Student: The site on threonylcarbamoyl-AMP synthase from Pseudomonas putida mixes acidic side chains with leucine, proline and aromatic rings. How can a nanobody cover the greasy parts while giving the carboxylates partners to replace water?

The target sequence is: MVSSFRVQQAAREIRAGAVIAYPTEAVWGLGCDPWNEDAVYRLLALKSRPVDKGLILIADNIRQFDFLFEDFPEDWIDRMGSTWPGPNTWLVPHQDLLPEWVTGQHDTVALRVSDHPVVRELCALVGPLISTSCNPGGRPAAKTRLRVEQYFHGQLDLVLGGALGGRKNPSVIRNLATGEVVRPG

The starting nanobody is: EVQLVESGGGLVKPGGSLRLSCAASGFTFSHWSMAWFRQAPGKEREFVSKISSSGSTYYADSVKGRFTISRDNAKNSLYLQMNSLRAEDTAVYYCARPDYSRYGYRLIWGQGTLVTVSS

A model of the two together, with the target as the first chain:
């Protein structure tokens, strides 16, 4: 179990541009401040991930995404809110309000409100975070802290301890505007 | 610091062509989308064209088919090829880069270059 002191330390590091590992529901996550160009590009380099693929934003609560929701129909907000917190990722029109190093080549951005206590506490302190699996490209997602260390020894600014949330499968991905299930759970 | 310096403006007859350039410095040019805006006398500044970091292009309806935006990441340069120019294209043209933050969105502007389309 990770202490609130450790989470507060991680929050300070994120604000300073750190790339960190942290536990999530199913796998270890890799994250940083979405607004920090250098941090996001360092994260992409660690993963050998093309910027064009885009990244997921996670948060503690739906209100942390309010800046994206101007002029959205109320039923869109209700759809997302009815699935969160939980294992549902929504593809949301970003309206050019986010940097390309977050959205990639897509007209949408992937959003999720996590129910993992470490993720929620961290996002409550720093707002939305970049979230991606904690592995180099082409390698399996890390399910243990040991695997994180094996993949990234000395390259991460912080590895925030804690237990995975016990889910086996990744989130369901749905398109907000169409309602289409893009990836089943 | 971010600097954007436009050049290539001038006087041209209707139906003519002109190529604008924008030299960029102070940031990693290839990571950013870039745009052209213009401002005619007495009017608000309006969108002309943008090009993403990956090279996807977008145009205002009023210039589509006549203007071509491009970039050269090796030279940190943005271009606008303007063909079939019309009197209504007369404006100061500005190179722009977005400036994102959790507190808002805004644009960083160059100084502008004047294009006059006149007989």
């Amino acid at each position: 179990m990770v202490s609130s002191f450790r989470v507060q330390q991680a929050a300070r590091e994120i604000r300073a541009g750190a790339v960190i590992a942290y536990p999530t529901e199913a796998v270890w996550g890799l994250g940083c401040d979405p607004w920090n160009e250098d941090a996001v590009y360092r994260l992409l380099a660690l993963k050998s991930r093309p910027v064009d693929k885009g990244l997921i934003l996670i948060a503690d609560n739906i209100r942390q995404f309010d800046f994206l929701f101007e002029d959205f129909p109320e039923d869109w907000i209700d759809r997302m809110g009815s699935t969160w917190p939980g294992p549902n990722t929504w593809l949301v029109p970003h309206q050019d309000l986010l940097p390309e190093w977050v959205t990639g080549q897509h007209d949408t951005v992937a959003l999720r409100v996590s129910d993992h206590p470490v993720v929620r506490e961290l996002c409550a302190l720093v707002g939305p975070l970049i979230s991606t699996s904690c592995n180099p490209g082409g390698r399996p997602a890390a399910k243990t802290r040991l695997r994180v260390e094996q993949y990234f020894h000395g390259q991460l600014d912080l590895v925030l301890g804690g237990a995975l949330g016990g889910r086996k499968n990744p989130s369901v991905i749905r398109n907000l505007a169409t309602g289409e299930v893009v990836r089943p759970g | 610091e971010v600097q954007l310096v436009e050049s290539g403006g001038g006087l041209v007859k209707p139906g003519g062509s002109l190529r604008l350039s924008c030299a960029a410095s102070g940031f990693t040019f290839s990571h950013w989308s870039m745009a052209w805006f213009r401002q005619a006398p007495g009017k608000e500044r309006e969108f002309v064209s943008k090009i993403s970091s990956s090279g996807s292009t977008y145009y205002a309806d009023s210039v589509k088919g006549r203007f071509t935006i491009s970039r050269d990441n090796a030279k940190n340069s943005l271009y606008l090829q303007m063909n079939s120019l019309r009197a209504e294209d007369t404006a100061v043209y500005y190179c722009a880069r977005p400036d994102y933050s959790r507190y808002g969105y805004r644009l960083i502007w160059g100084q502008g270059t004047l294009v006059t389309v006149s007989s």

Tutor: We can compare each mutant with the template, the best design so far, numbering each chain sequentially rather than by an antibody scheme. All structures and outcomes here are computed predictions, plausible but untested by experiment.

Student: Take H31T, Y100F and R102Y. The binder's His31 touches target Glu37 and Tyr41, and its Tyr100 rests on target Leu97, Leu98 and Pro99. Its Arg102 pairs with target Asp33, lies against Trp35 and hydrogen-bonds to the Val126 backbone.

Tutor: The combination is predicted to be strongly deleterious, with no reliable binding arrangement. Losing arginine's charge and reach may matter, but the three changes cannot be separated here.

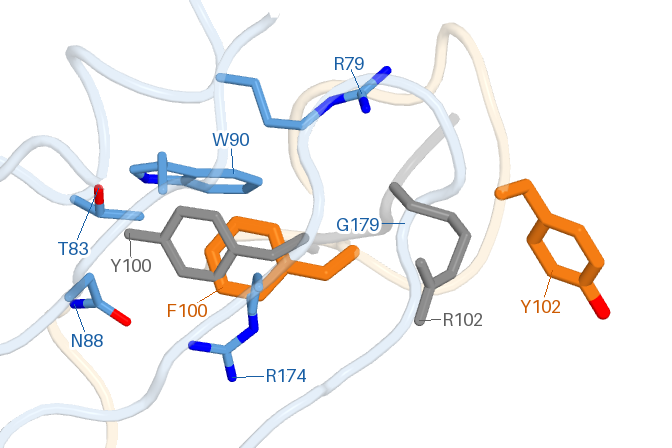
Y100F and R102Y are shown with the old binder overlaid on the new pose, old side chains gray, new ones orange, and target residues including Arg79, Trp90 and Arg174 blue. Dashes in these pictures mark polar contacts in a single prediction; the text counts only contacts that most of the models share.

Student: What about H31T, W32Y and S33R in CDR1? Binder His31 and Trp32 both hydrogen-bond to target Glu37, Trp32 also meets target Trp101, and the Ser33 backbone bonds to target Glu100.

Tutor: This is predicted to be neutral, so the template stays. Thr31 keeps the Glu37 bond, Tyr32 touches only Trp101, and Arg33 forms salt bridges with target Asp96 and Glu100. Gains and losses may cancel.

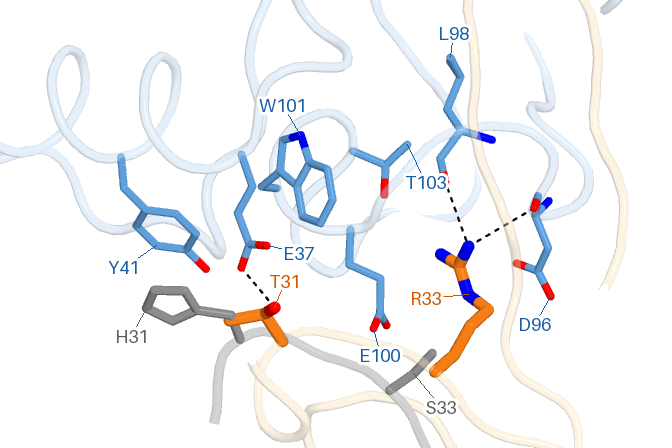
H31T and S33R appear with target Glu37, Tyr41, Asp96 and Glu100.

Student: And W32R with R102M, replacing the ring beside target Trp101 and the partner of target Asp33?

Tutor: Predicted binding is much weaker, and the nanobody has no dependable placement. Arginine may fit the ring's space poorly, while methionine cannot make a salt bridge. Either could be responsible.

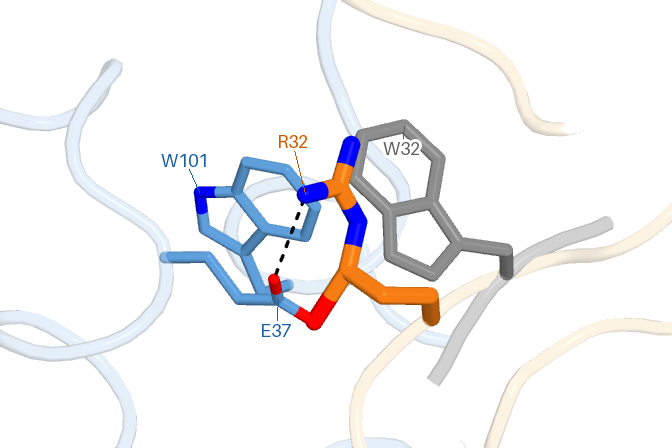
W32R is shown beside target Glu37 and Trp101.

Student: H31I and K50A change the histidine at target Glu37 and the lysine paired with target Asp96. What follows?

Tutor: This is expected to be a far weaker binder, and its contacts are uncertain. Neither new side chain can hydrogen-bond to a carboxylate, though the two losses need not matter equally.

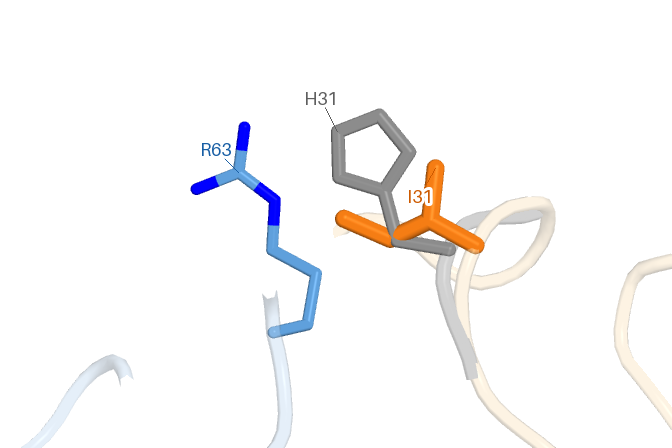
H31I appears near target Arg63, with the old binder overlaid on the new pose.

Student: What does Y103S do? Binder Tyr103, in CDR3, has no persistent target contact.

Tutor: It is predicted to be neutral and is not kept. Serine makes no lasting contact either, suggesting that this side chain contributes little. Binder Tyr100 gains a bond to the target's Leu98 backbone without evident benefit.

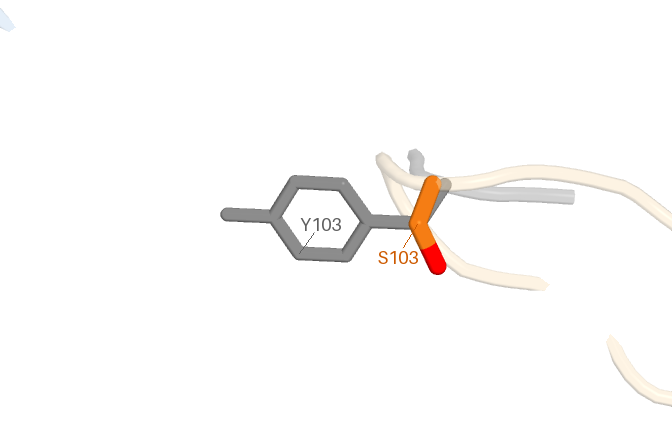
Y103S is shown with no target residue close enough to draw.

Student: How about Y100F alone, at the ring lying on target Leu97, Leu98 and Pro99?

Tutor: It is computed to be favorable and becomes the template. Phe100 covers the same three residues, so the contacts do not explain the gain. Possibly this nonpolar stretch prefers a ring with no hydroxyl to pull out of water.

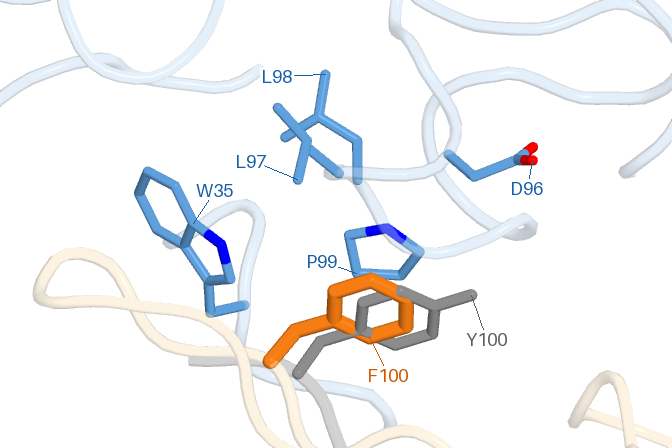
Y100F is shown against target Leu97, Leu98 and Pro99.

Student: Consider H31F, S53H and S101M. Binder His31 bonds to target Glu37, Ser53 in CDR2 holds target Glu100 through both backbone and side chain, and binder Ser101 grazes target Trp35.

Tutor: Together they are predicted to be highly deleterious, leaving no trustworthy pose. All three side chains grow, so crowding and lost hydrogen bonds are both plausible causes.

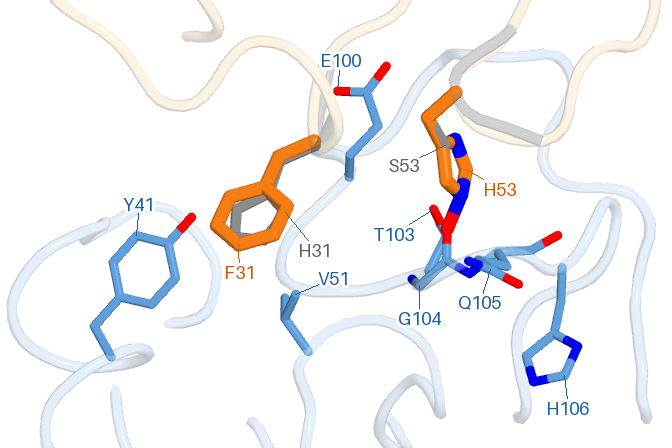
S53H and H31F appear near target Tyr41, Val51 and Glu100, with the old binder overlaid on the new pose.

Student: And S53F with F100Y, at the serine holding target Glu100 and the ring on the target's leucines?

Tutor: Predicted binding is weaker. Phe53 lies against target Val51, Glu100 and Gly104 but loses serine's hydrogen bonds. Binder Tyr100 and Ser33 now bond to Glu100, while binder Tyr100 and Tyr105 lose touch with target Leu97. The new contacts apparently do not repay the losses.

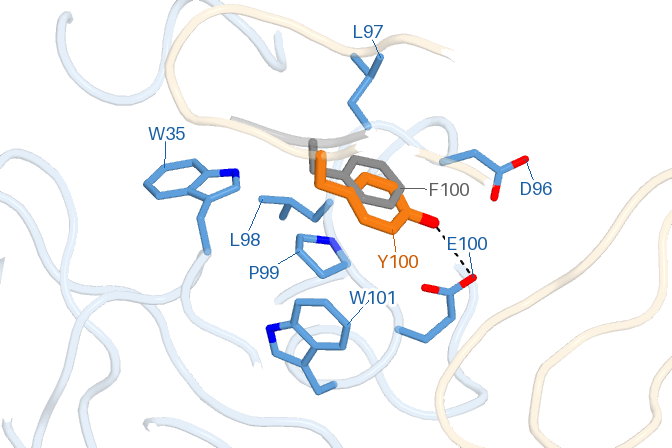
F100Y is shown with target Trp35 and the stretch from Asp96 to Trp101.

Student: What if W32R, K50H and F100Y come together? The old residues meet target Glu37 and Trp101, Asp96, and Leu97 through Pro99, respectively.

Tutor: That is computed to be very unfavorable, with no well-defined complex. Both mutants carrying Arg32 fare badly, which suggests that an aromatic ring suits the position better, although neither isolates it.

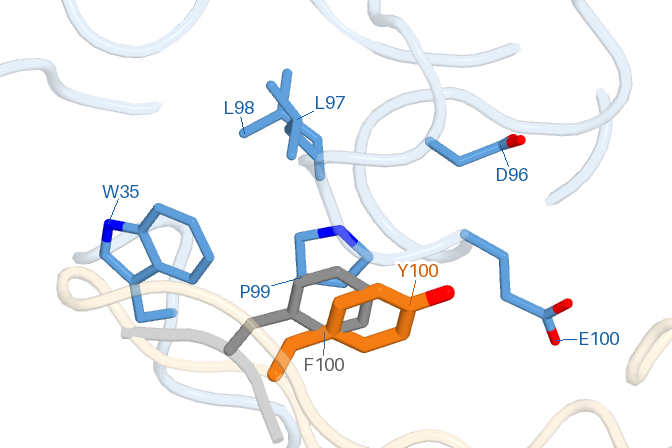
F100Y appears beside target Trp35 and Asp96 through Glu100.

Student: Take W32Y, S33A and R106K. Binder Trp32 touches target Glu37 and Trp101, binder Ser33 now only brushes target Glu100, and binder Arg106 has no stable contact.

Tutor: This mutant is predicted to be beneficial, and all three changes enter the template. Tyr32 bonds to Glu37 and nestles against both it and Trp101. The Ala33 backbone bonds to Glu100, while Lys106 stays uninvolved. CDR1 may sit more snugly, but no single change can take the credit.

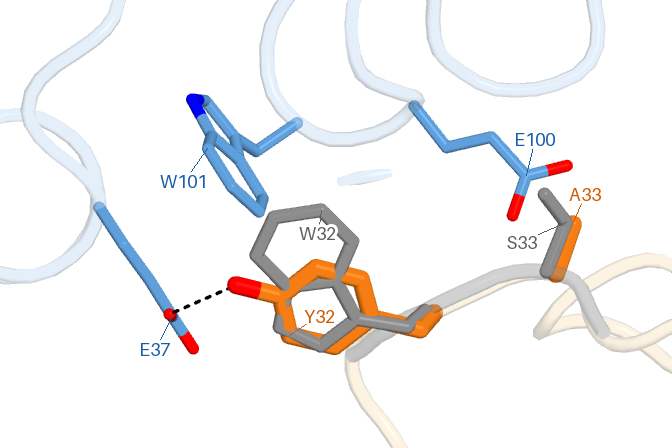
W32Y and S33A are shown with target Glu37, Glu100 and Trp101.

Student: What about S101T and Y105R in CDR3? The Ser101 backbone now bonds to target Trp35, and Tyr105 skims target Asp96 and Leu97.

Tutor: The result is expected to be a stronger binder, and both changes carry forward. Thr101 keeps the backbone bond and Arg105 remains peripheral, so the contacts offer no clear explanation. A positive charge near this acidic surface might help.

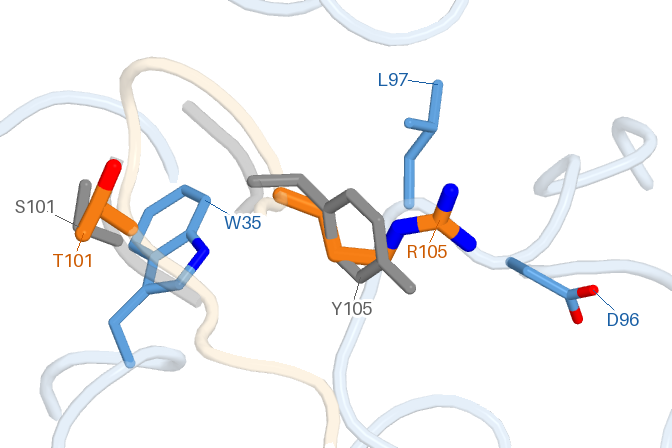
Y105R and S101T are shown with target Trp35, Asp96 and Leu97.

Student: Suppose F100I, T101M and R102L are combined, changing the CDR3 run that touches target Leu97 through Pro99, Trp35, Asp33 and Val126.

Tutor: Predicted binding is far weaker, and no convincing pose emerges. These flexible or branched nonpolar side chains probably cannot stand in for a flat ring and a charged hydrogen-bond donor.

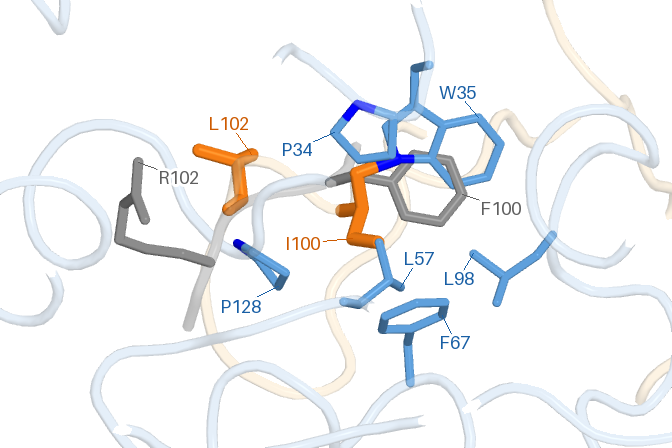
F100I and R102L appear near target Trp35, Phe67 and Leu98, with the old binder overlaid on the new pose.

Student: And H31I, F100V and R102Y, at the binder's contacts with target Glu37, the leucine stretch and Asp33?

Tutor: They are computed to be strongly unfavorable, with the placement unresolved. Three contact points change at once, so the damage could come from either CDR1 or CDR3, or both.

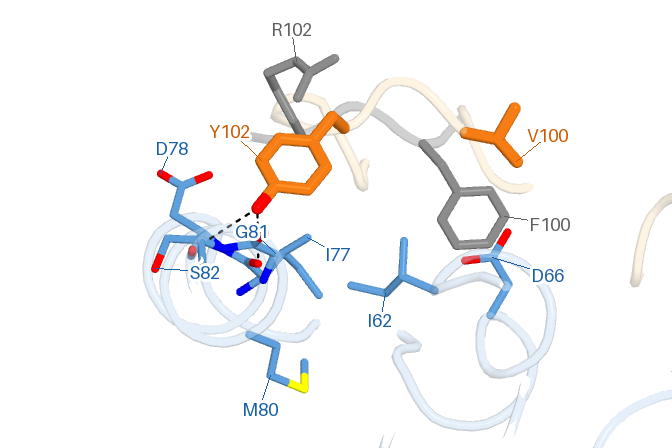
R102Y and F100V appear near target Ile62, Asp66 and Met80, with the old binder overlaid on the new pose.

Student: K50E reverses the charge of the binder lysine paired with target Asp96. What happens?

Tutor: It is predicted to be neutral, and the template keeps lysine. Glu50 has no sustained target contact, so the salt bridge seems dispensable, perhaps because water serves Asp96 about as well.

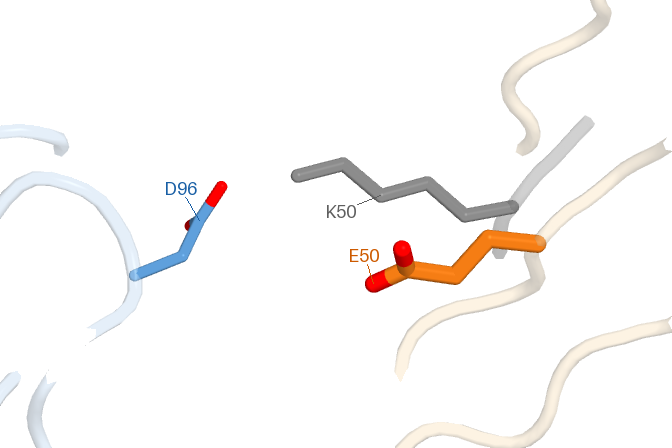
K50E is shown beside target Asp96.

Student: Y32W, F100Y and T101S restore starting residues where the binder meets target Glu37 and Trp101, the leucine stretch, and Trp35. How does that compare?

Tutor: Predicted binding is about the same, and the template stands. All three positions keep their contacts, although binder Arg102 loses its salt bridge to target Asp33. The contacts do not explain the tie, and the earlier gains may depend on their sequence context.

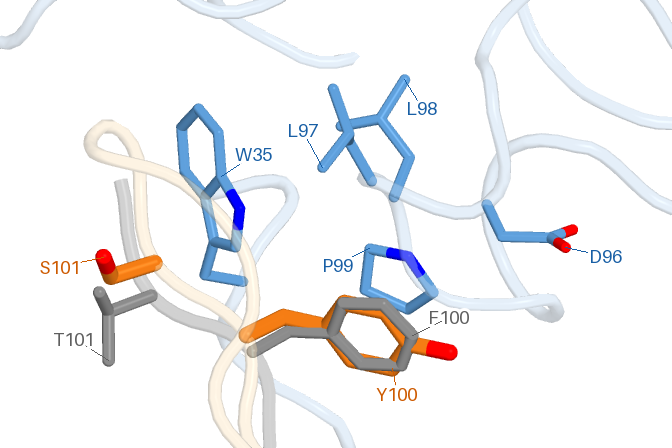
F100Y and T101S are shown with target Trp35 and Asp96 through Pro99.

Student: What of H31F, R102Y and R105H? The old residues respectively bond to target Glu37, pair with Asp33, and lightly touch Asp96 and Leu97.

Tutor: This is expected to be a much weaker binder, without a credible docking position. Removing two positive charges and a hydrogen-bonding group plausibly suits an acidic site poorly.

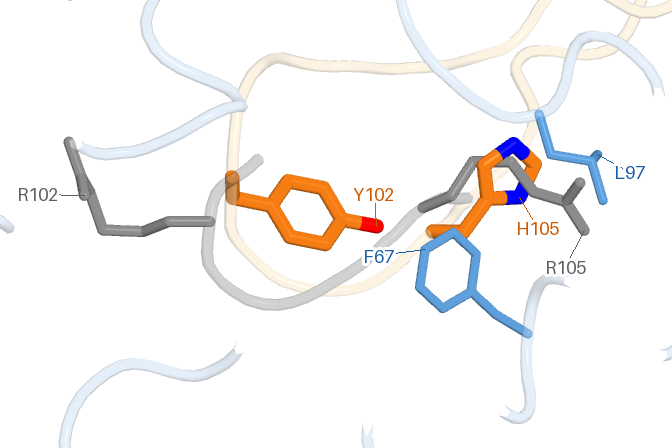
R102Y and R105H appear near target Phe67 and Leu97, with the old binder overlaid on the new pose.

Student: How about H31T with A33P? Binder His31 meets target Glu37 and Tyr41, and the Ala33 backbone bonds to target Glu100.

Tutor: The pair is predicted to be severely deleterious, and its contacts cannot be assigned. Thr31 is tolerated in an earlier mutant, so suspicion falls on proline, which lacks a backbone NH and restricts the loop's shape.

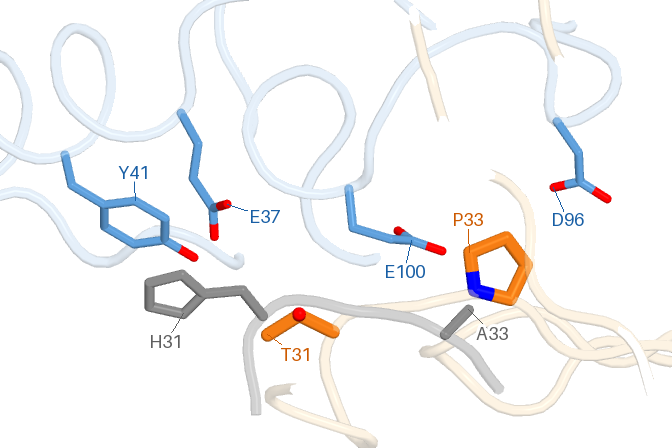
H31T and A33P are shown with target Glu37, Tyr41, Asp96 and Glu100.

Student: And H31I alone, replacing the histidine that bonds to target Glu37 and leans on Tyr41?

Tutor: Predicted binding is much weaker. Ile31 touches target Glu37 and Trp101, but the hydrogen bond and the Tyr41 contact are gone. Binder Tyr32 also loses its packing against Glu37, and binder Ala33 its bond to target Glu100. A polar residue here probably helps seat the whole loop.

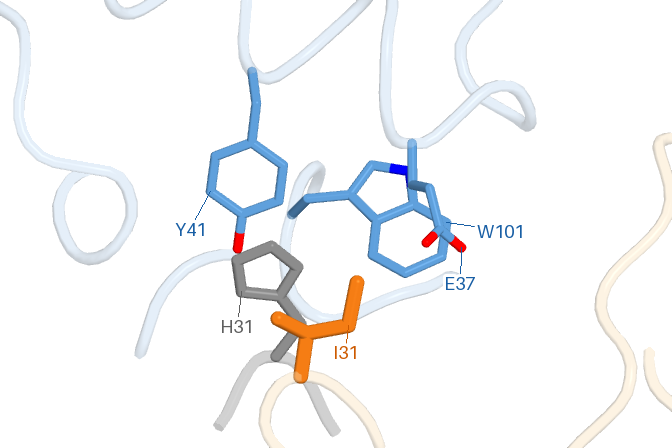
H31I is shown with target Glu37, Tyr41 and Trp101.

Student: Which design comes out best overall?

Tutor: The one carrying W32Y, S33A, Y100F, S101T, Y105R and R106K. It is expected to be a far stronger binder than the start, and its interface is modelled with confidence.

Its sequence is: EVQLVESGGGLVKPGGSLRLSCAASGFTFSHYAMAWFRQAPGKEREFVSKISSSGSTYYADSVKGRFTISRDNAKNSLYLQMNSLRAEDTAVYYCARPDFTRYGRKLIWGQGTLVTVSS

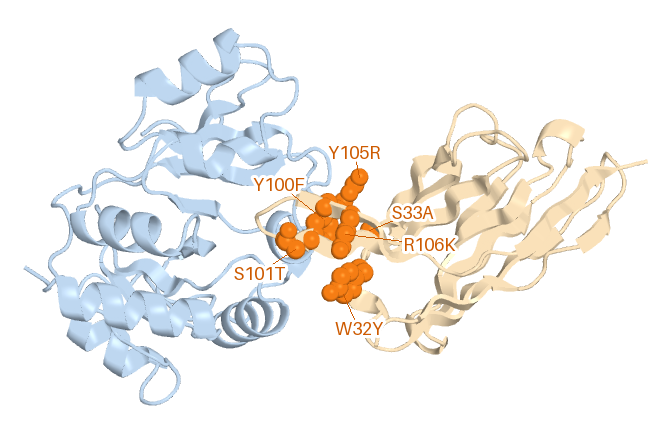
The whole final complex shows the target in pale blue and the binder in pale orange, with side chains that differ from the start as orange spheres.

Student: So what does this target want from a binder?

Tutor: In CDR1, the predictions favor a hydrogen-bonding side chain at binder position 31, facing target Glu37, and an aromatic ring at 32, against target Trp101. Binder Ala33 and Ser53 hold target Glu100 through their backbones and the serine hydroxyl.

In CDR3, they favor an aromatic ring at 100, with phenylalanine preferred in the direct comparison, over target Leu97 through Pro99. The backbone of binder Thr101 bonds to target Trp35, and binder Arg102 reaches target Asp33, Trp35 and Val126. Every mutant replacing that arginine fares badly, although it never changes alone. Binder positions 50 and 103 look more forgiving.

The clearest thing to avoid is isoleucine at 31. With less certainty, because they come in combinations, the predictions also disfavor phenylalanine at 31, arginine at 32, proline at 33, bulky rings at 53 and aliphatic side chains at 100.